User: What surface does this 65-residue minibinder cover on its target, a DUF6794 domain-containing protein from Lewinellaceae?

Target: MKKYTTLLSLAMLMATGLSAQQLGKPAETESEFDKAYAWRIRQENLDGVYIPKDLTEAFLELNRLTEKSSREKYRNAPEEEATHRLFFSLGRWITTNWSFYEGSRLSEFLRKLGLHHPDDMALFIMITWHRSLNQSPLEVKNLVDSLEAKRKEELKEYLERGTLLKEETRPKEKNQRERE

Starting binder: MFYSESDYTAKGYAEFEERLKGMTPNEAIVAFFEIEMEIDFDDPDGDAFLVALKSLLRDHLERNR

Predicted starting complex, target first:
């Protein structure tokens, strides 16, 4: 199902005699989007998949998906190396399986922590999972600030290079999946 | 180990390509992740193999969106 029935919304606007300023306007589209988002972030299950409500449940799911020997390899590798290596696979699985682009209760939890980009949300989970496996402090605020600062710096570098965002290691918000 | 690019492409690449047939996007990602976890983190030839498999995965995901 398409997330938006913009055509239907436009037809209803015309039928009700609403002002032209509301035809196809973001406010009405935002209202329908906001209602769908509000519904999605309350669901325990989306598309047949259980959605963790917080980091604790996310870690439990990641532990369930992985064998102990695999988790030991992950735990024992340096944090940056381990998370970078697995980001394409596990990070993509996280964003897709837990609906980070469309919205879910887990992505909303992460947005409330200060994260905005689905890829940063996935990386945050992977980094905090690595720290939890090593019984290290999660340092949530510092990590959120670091990820947000890095994304801001990557955007700045992209804009300085020219018109098209090159397919960097961390793609743009809309085009993250197209490259890398 | 599949470290020669020619041996690697002939064997591991074809095996993964065959495994992908019929997989949903989520199943395909898990299959790739399982291979990724079997390869040591400090293995440059393993990294090259994973780059090759990643191309197959991307194509599969696009075809099965």
């Amino acid at each position: 199902m398409k997330k938006y029935t913009t055509l239907l919304s436009l037809a209803m606007l015309m039928a009700t005699g609403l002002s032209a300023q509301q035809l196809g306007k973001p406010a009405e589209t935002e209202s329908e989007f906001d209602k769908a988002y509000a519904w999605r972030i309350r669901q325990e299950n989306l598309d047949g998949v259980y959605i963790p409500k917080d980091l604790t449940e996310a870690f439990l799911e990641l532990n369930r998906l992985t064998e102990k020997s695999s988790r030991e390899k992950y735990r024992n590798a340096p944090e940056e190396e381990a998370t970078h290596r697995l980001f394409f696979s596990l990070g993509r699985w996280i964003t897709t399986n837990w609906s980070f682009y469309e919205g879910s209760r887990l992505s909303e939890f992460l947005r409330k922590l200060g994260l905005h980009h689905p890829d940063d949300m996935a990386l945050f989970i992977m980094i905090t999972w690595h720290r939890s496996l090593n019984q290290s402090p999660l340092e949530v605020k510092n990590l959120v600030d670091s990820l947000e600062a890095k994304r801001k710096e990557e955007l700045k570098e992209y804009l300085e290079r020219g018109t098209l965002l090159k397919e960097e290691t961390r793609p743009k918000e809309k085009n993250q999946r197209e490259r890398e | 180990m599949f470290y020669s690019e020619s041996d690697y492409t002939a064997k591991g690449y074809a095996e993964f390509e065959e495994r992908l047939k019929g997989m949903t996007p989520n199943e395909a990602i898990v299959a790739f992740f399982e291979i990724e976890m079997e390869i040591d983190f400090d293995d440059p030839d393993g990294d090259a193999f994973l780059v090759a498999l990643k191309s197959l995965l991307r194509d599969h995901l696009e075809r099965n969106r």

Advisor: It covers a mostly helical patch. Target T66, Y74, A77, A82, L86, F88, L90 and W93 offer surface to pack against, interspersed with polar S70, K73, R85, S89 and R92. The binder meets them with its second helix, its third helix and the loop between the two. All the structures and binding effects here are computational predictions, not measurements.

User: Each trial mutates the parent, meaning the best binder so far. Does E36->I favour binding or disfavour it?

Advisor: It disfavours it, the prediction says. Binder E36, on the second helix, hydrogen-bonds to target S89, has a backbone hydrogen bond with R85 and rests against L86. With isoleucine, the binder cannot be placed reliably. A hydrocarbon side chain cannot accept a hydrogen bond from serine, which may explain the loss. The parent stays.

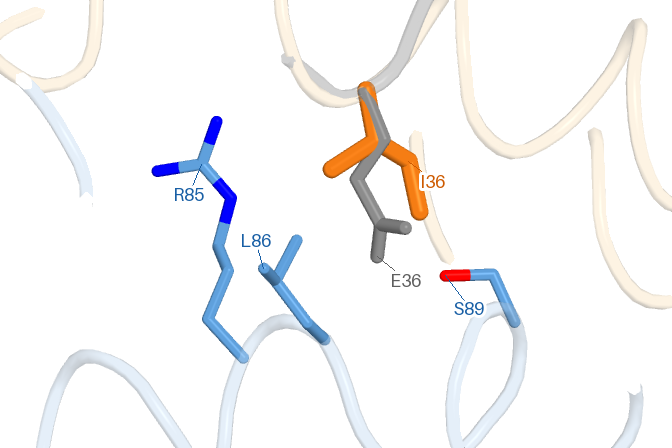
E36->I overlaid on the parent's pose, with the old side chain gray, the new one orange and target R85, L86 and S89 blue. In every panel, a dashed line is a polar contact in that particular model; the text goes by what most predictions agree on, which may be fewer bonds.

User: Is F33->K with E36->K a favourable change?

Advisor: No, it is predicted to be unfavourable and is dropped. Binder F33, also on the second helix, lies against target T66, L86 and L90, and the double mutant has no trustworthy docking arrangement. One lysine brings charge to a greasy patch and the other sits near positive target R85, so either could be responsible.

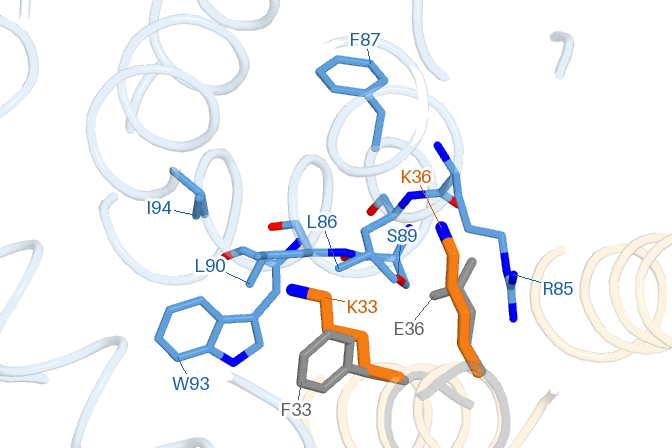
F33->K and E36->K overlaid on the parent's pose, near target R85, L86, S89, L90 and W93.

User: What's the likely effect of I39->V?

Advisor: Likely a large gain in binding, and this becomes the parent. Binder residue 39, in the loop after the second helix, has the same backbone hydrogen bond with target R85 before and after. The contacts don't explain the gain, though valine, one carbon smaller, may let the loop settle more comfortably.

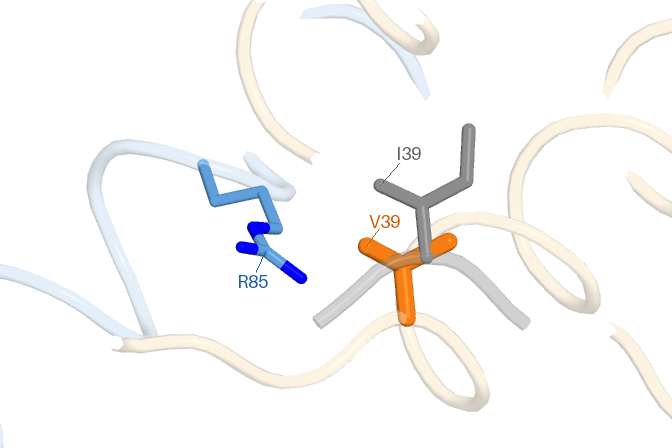
I39->V beside target R85.

User: Would I regret ordering F41->Y with R65->Y?

Advisor: Probably; predicted binding gets worse, so neither is kept. Binder loop residue F41 nestles among target K73, Y74, A77, A82 and R85. Tyrosine keeps these neighbours, adding E81 and a backbone hydrogen bond with R85. Binder residue 65, at the chain's end, has no lasting target contact in either form. The added hydroxyl at 41 might be costly to bury, but the contacts show no clear cause and the mutations are not separated.

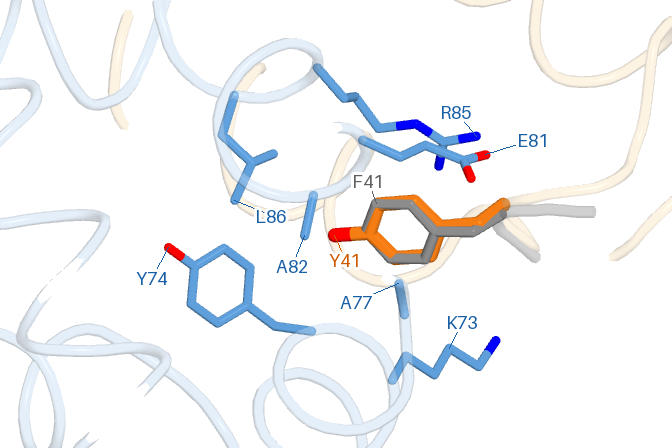
F41->Y among target K73, Y74, A77, E81, A82 and R85.

User: Would ordering F41->L give me a better binder than I have now?

Advisor: No, a much worse one is predicted, and F41 stays. The ring's fit against target Y74, A77 and their neighbours gives way to a complex too uncertain to interpret. Leucine is hydrophobic too, so the site seems to need phenylalanine's size or flat shape as well.

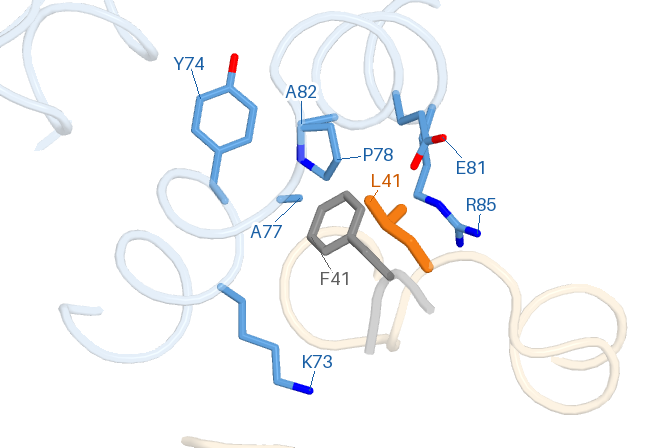
F41->L near target K73, Y74, A77, A82 and R85.

User: Does E38->Q favour binding or disfavour it?

Advisor: It favours predicted binding and is carried forward. At the end of the binder's second helix, both residues hydrogen-bond to target S69 and S70 and have a backbone bond with K73, but glutamine also packs against S70. Elsewhere, binder F33 reaches target W93 and binder E34 engages target T66 and the E67 backbone, while binder F41 loses target K73. A neutral amide may sit more easily against the serines, since it keeps the hydrogen bonds without burying a charge.

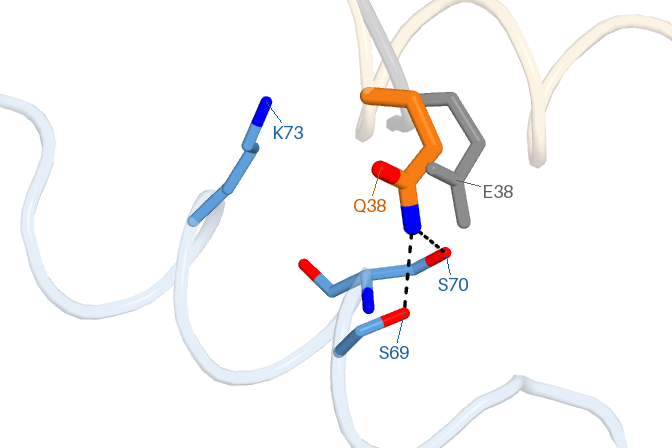
E38->Q beside target S69, S70 and K73.

User: Is F33->W with D40->E a favourable change?

Advisor: No, the prediction is unfavourable, and the parent stands. Binder F33 now touches target L65, S89, L90 and W93; tryptophan trades S89 for T66. In the binder's loop, E40 keeps D40's salt bridge to target K73 and backbone bond with R85. Binder V30 loses target L65, and binder E34 stops packing against target T66 and E67. The bulkier ring may nudge the helix away, although the longer acid could also contribute.

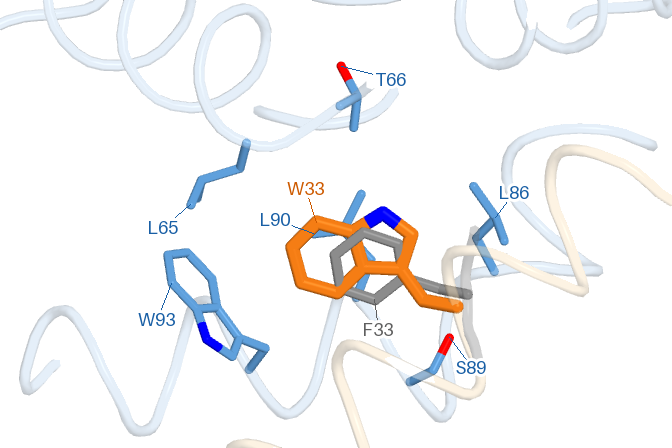
F33->W among target L65, T66, S89, L90 and W93.

User: What's the likely effect of E36->R with L61->A?

Advisor: Likely a large loss in binding, so both are discarded. Binder E36 engages target R85, L86 and S89, whereas L61, on the binder's third helix, only grazes target R92. The mutant finds no dependable placement. Arginine beside target R85 could be repelled, in keeping with the earlier losses on removing this glutamate, but the alanine's share is unknown.

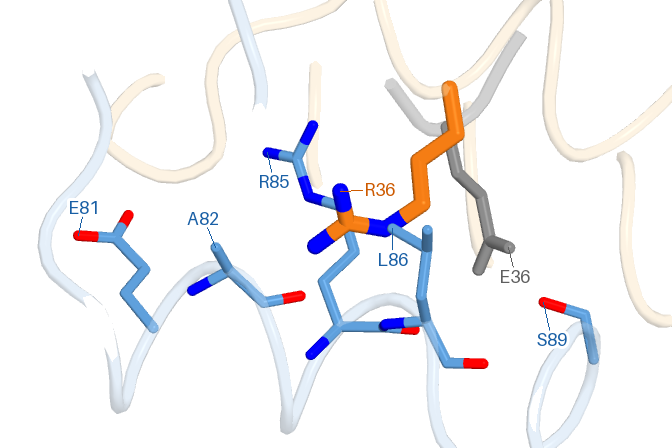
E36->R overlaid on the parent's pose, near target R85, L86 and S89.

User: Is F41->Q something I'd regret ordering?

Advisor: Probably; modelled binding gets much worse, and it is not kept. Binder F41 lies against target A77, E81, A82 and R85. Glutamine retains A77 and R85, even hydrogen-bonding to the latter, but loses E81 and A82. Binder E36 also loses its backbone bond with target R85, and binder L50 its packing there. New hydrogen bonds, including one from binder N26 to target N97, apparently cannot replace the ring's broad contact.

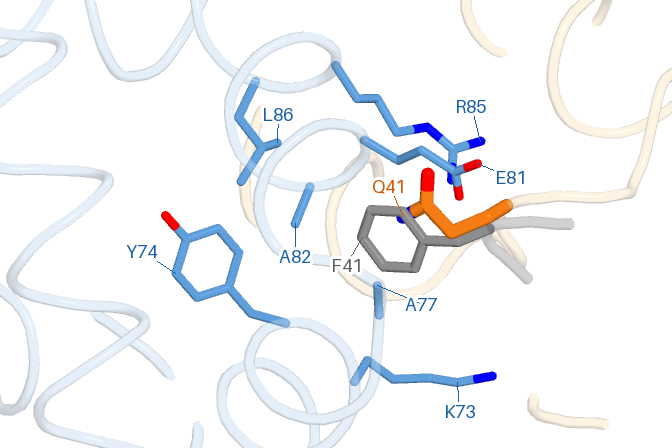
F41->Q near target A77, E81, A82 and R85.

User: Would V39->Y with D42->K give me a better binder?

Advisor: No, a far worse one by prediction, so the parent is unchanged. In the binder's loop, V39 has its backbone bond with target R85, and D42 just brushes target E81. The mutant's position on the target is unresolved. Lysine might be expected to suit E81, so crowding by tyrosine is a plausible cause, though neither mutation is tried alone.

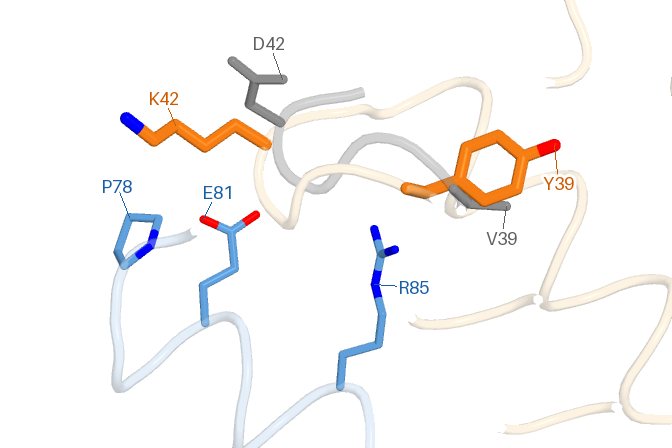
V39->Y and D42->K overlaid on the parent's pose, near target P78, E81 and R85.

User: Does D40->W with F41->R favour binding or disfavour it?

Advisor: It strongly disfavours predicted binding, and neither carries forward. Binder W40 gives up the salt bridge to target K73 and takes over F41's old place against A77, E81, A82 and R85. Binder R41 touches target A77 and pairs with E81. Meanwhile, binder E36 loses target R85, and binder F33 loses target S89. A ring supplied from the neighbouring position seems a poor substitute, perhaps because the loop must rearrange.

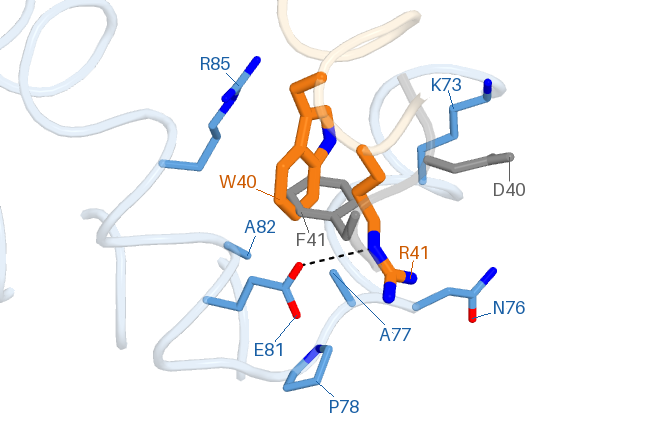
D40->W and F41->R near target K73, A77, E81, A82 and R85.

User: Is F33->M with R58->I a favourable change?

Advisor: Yes, it is predicted to be favourable, and the pair enters the parent. Binder M33 keeps target L65, S89 and L90, loses W93 and gains T66 and L86. On the binder's third helix, R58 has no consistent contact, whereas I58 rests on target F88. Binder F32 loses target S89. Flexible methionine may mould to the uneven patch, and isoleucine offers the F88 ring a nonpolar partner, but the credit cannot be divided.

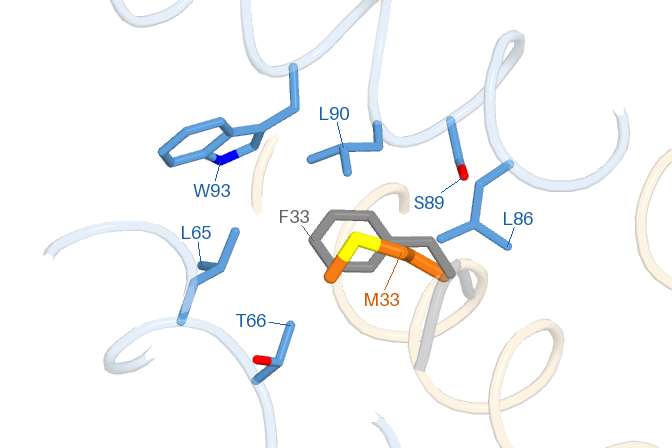
F33->M among target L65, T66, L86, S89, L90 and W93.

User: What's the likely effect of F2->H?

Advisor: Likely no real change in binding, so F2 stays. In a loop at the binder's start, phenylalanine has no stable hold on the target, and histidine only skims target K73. Binder F32 regains target S89. The position is probably too peripheral for this swap to matter.

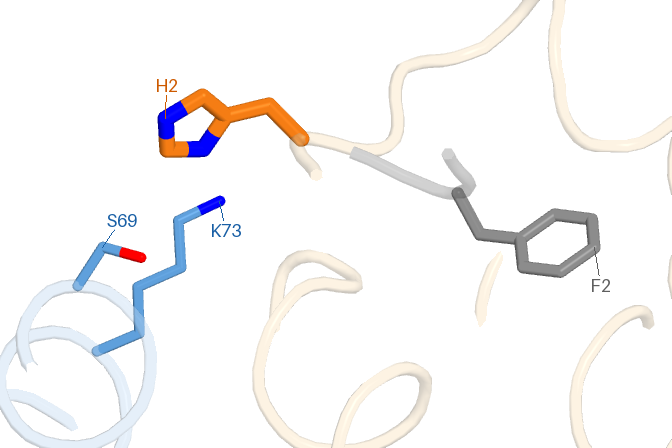
F2->H, with the parent overlaid on the new pose, near target S69 and K73.

User: Would I regret ordering Q38->N?

Advisor: Not really; predicted binding is about the same, and Q38 remains. The shorter amide keeps a hydrogen bond to target S70, loses S69, and packs against and hydrogen-bonds to K73. Binder D40 loses its salt bridge to that lysine. The changes may offset one another, and either neutral amide seems to suit this polar spot.

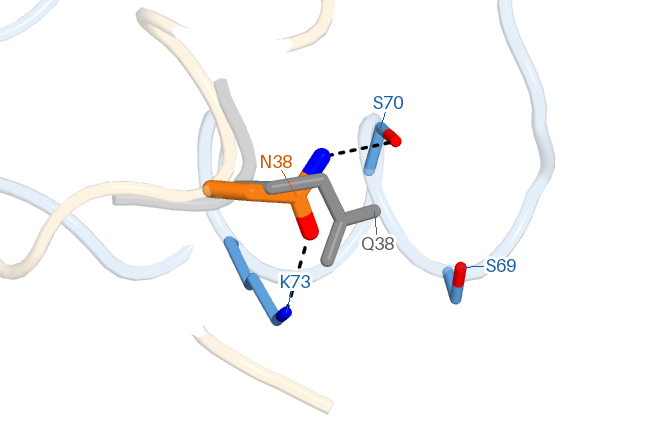
Q38->N beside target S69, S70 and K73.

User: Would E36->I with M37->Q give me a better binder?

Advisor: No, the expectation is a much worse binder, so both are left out. Besides binder E36's bonds with target R85 and S89, this puts at stake M37, which reaches from the second helix in among target T66, S70, R71, Y74, L86 and W129. No credible bound arrangement emerges. A polar amide may suit that largely nonpolar pocket poorly, but E36->I already hurts alone in an earlier parent, so glutamine's effect is uncertain.

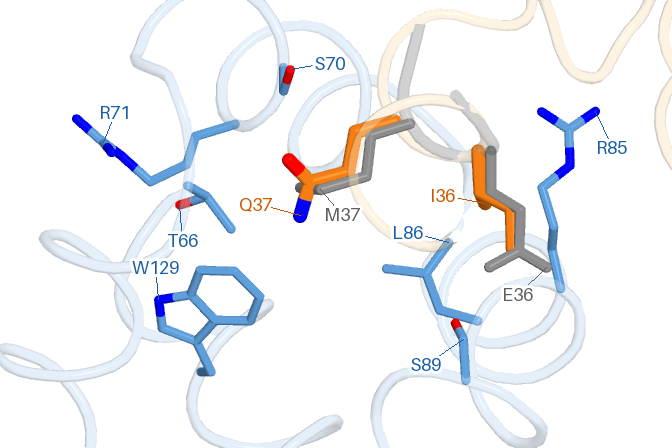
E36->I and M37->Q overlaid on the parent's pose, near target T66, S70, R85, L86, S89 and W129.

User: Does F41->Q with I58->G favour binding or disfavour it?

Advisor: It heavily disfavours it in the prediction, and the parent holds. Binder Q41 keeps target E81 and R85 but loses A77 and A82, while G58 has no side chain to meet target F88. Binder E36 and L50 stop packing against target R85, and binder M33 loses target L86. New contacts with target W93 and S89 apparently don't compensate. F41->Q is damaging alone, so glycine's cost is unclear, although it tends to weaken helices.

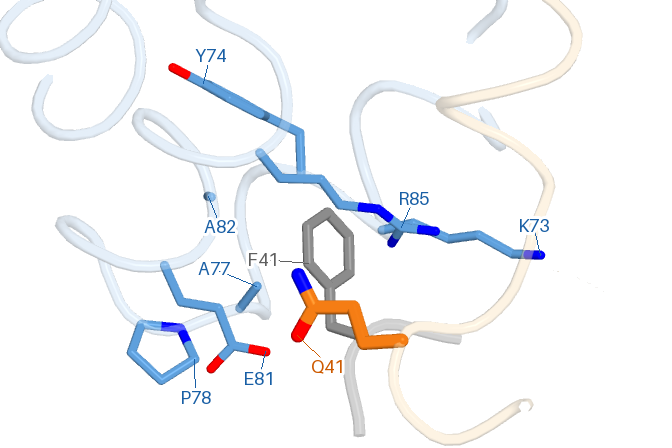
F41->Q near target A77, E81, A82 and R85.

User: Is L57->I a favourable change?

Advisor: It is predicted to be neutral and is not adopted. On the binder's third helix, L57 is only lightly in touch with target F88, and isoleucine packs against it. Binder F32 also gains target F88, and binder L61 gains target R92. The two similar hydrophobes seem interchangeable here, despite the added contacts.

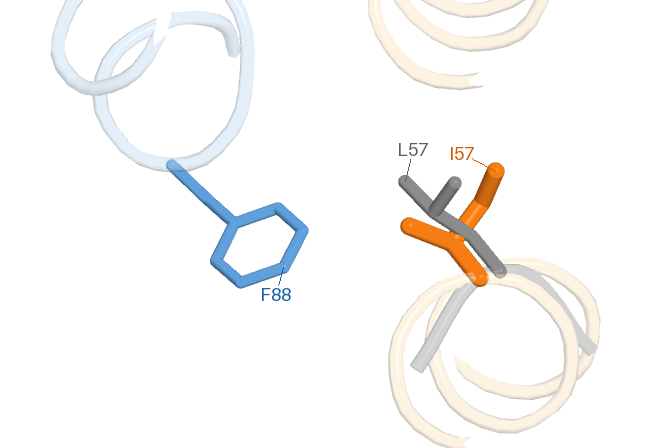
L57->I beside target F88.

User: What's the likely effect of I29->L with F32->V?

Advisor: Likely little change in binding, so the parent is retained. On the binder's second helix, L29 keeps I29's contacts with target S89 and R92 and adds W93. Binder V32 packs against target S89, which F32 hardly reaches. Binder N26 and V30 also pack against target W93, and binder L57 against target F88. This region appears tolerant of different hydrophobic shapes, unless the two effects cancel.

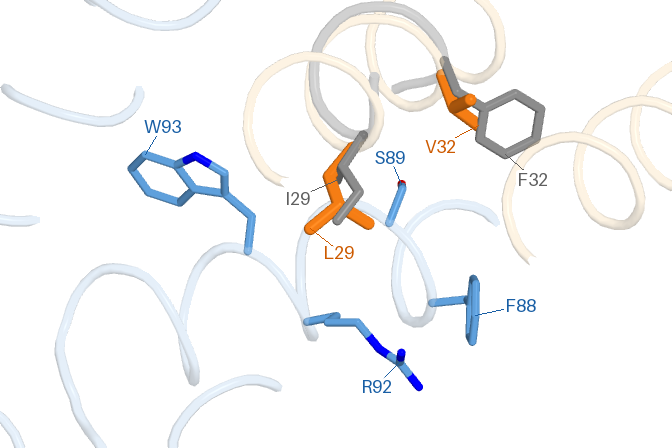
I29->L and F32->V near target F88, S89, R92 and W93.

User: Which design is best overall, and what does this target want?

Advisor: The best combines I39->V, E38->Q, F33->M and R58->I. Its predicted binding is far better than the starting design's, and its interface is modelled with confidence.

Final binder: MFYSESDYTAKGYAEFEERLKGMTPNEAIVAFMEIEMQVDFDDPDGDAFLVALKSLLIDHLERNR

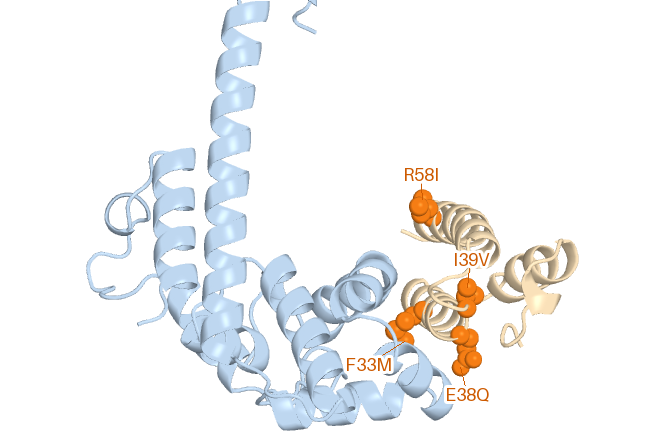
The final complex, with the target pale blue, the binder pale orange and side chains that differ from the start as orange spheres.

The predictions favour an interface centred on the binder's second helix and following loop, gathered around target R85. Binder E36, V39 and D40 have backbone hydrogen bonds with that arginine, D47 forms a salt bridge to it, and F41 and L50 pack against it.

On the binder, they favour glutamate at 36 to reach target S89, phenylalanine at 41 against target A77 and A82, small valine at 39, and a neutral amide at 38 beside target S70. Methionine at 33, over target L65, L86 and L90, and isoleucine at 58, on target F88, are supported as a pair. M37 is worth keeping for its extensive packing, though it is never changed alone. Positions 2, 29, 32 and 57 tolerate the swaps tried.

The predictions argue against hydrophobic or positive replacements for E36 and against smaller or more polar replacements for F41. Lysine or tryptophan at 33 and bulky rings at 39 or 40 are also suspect, although that evidence comes only from paired mutations.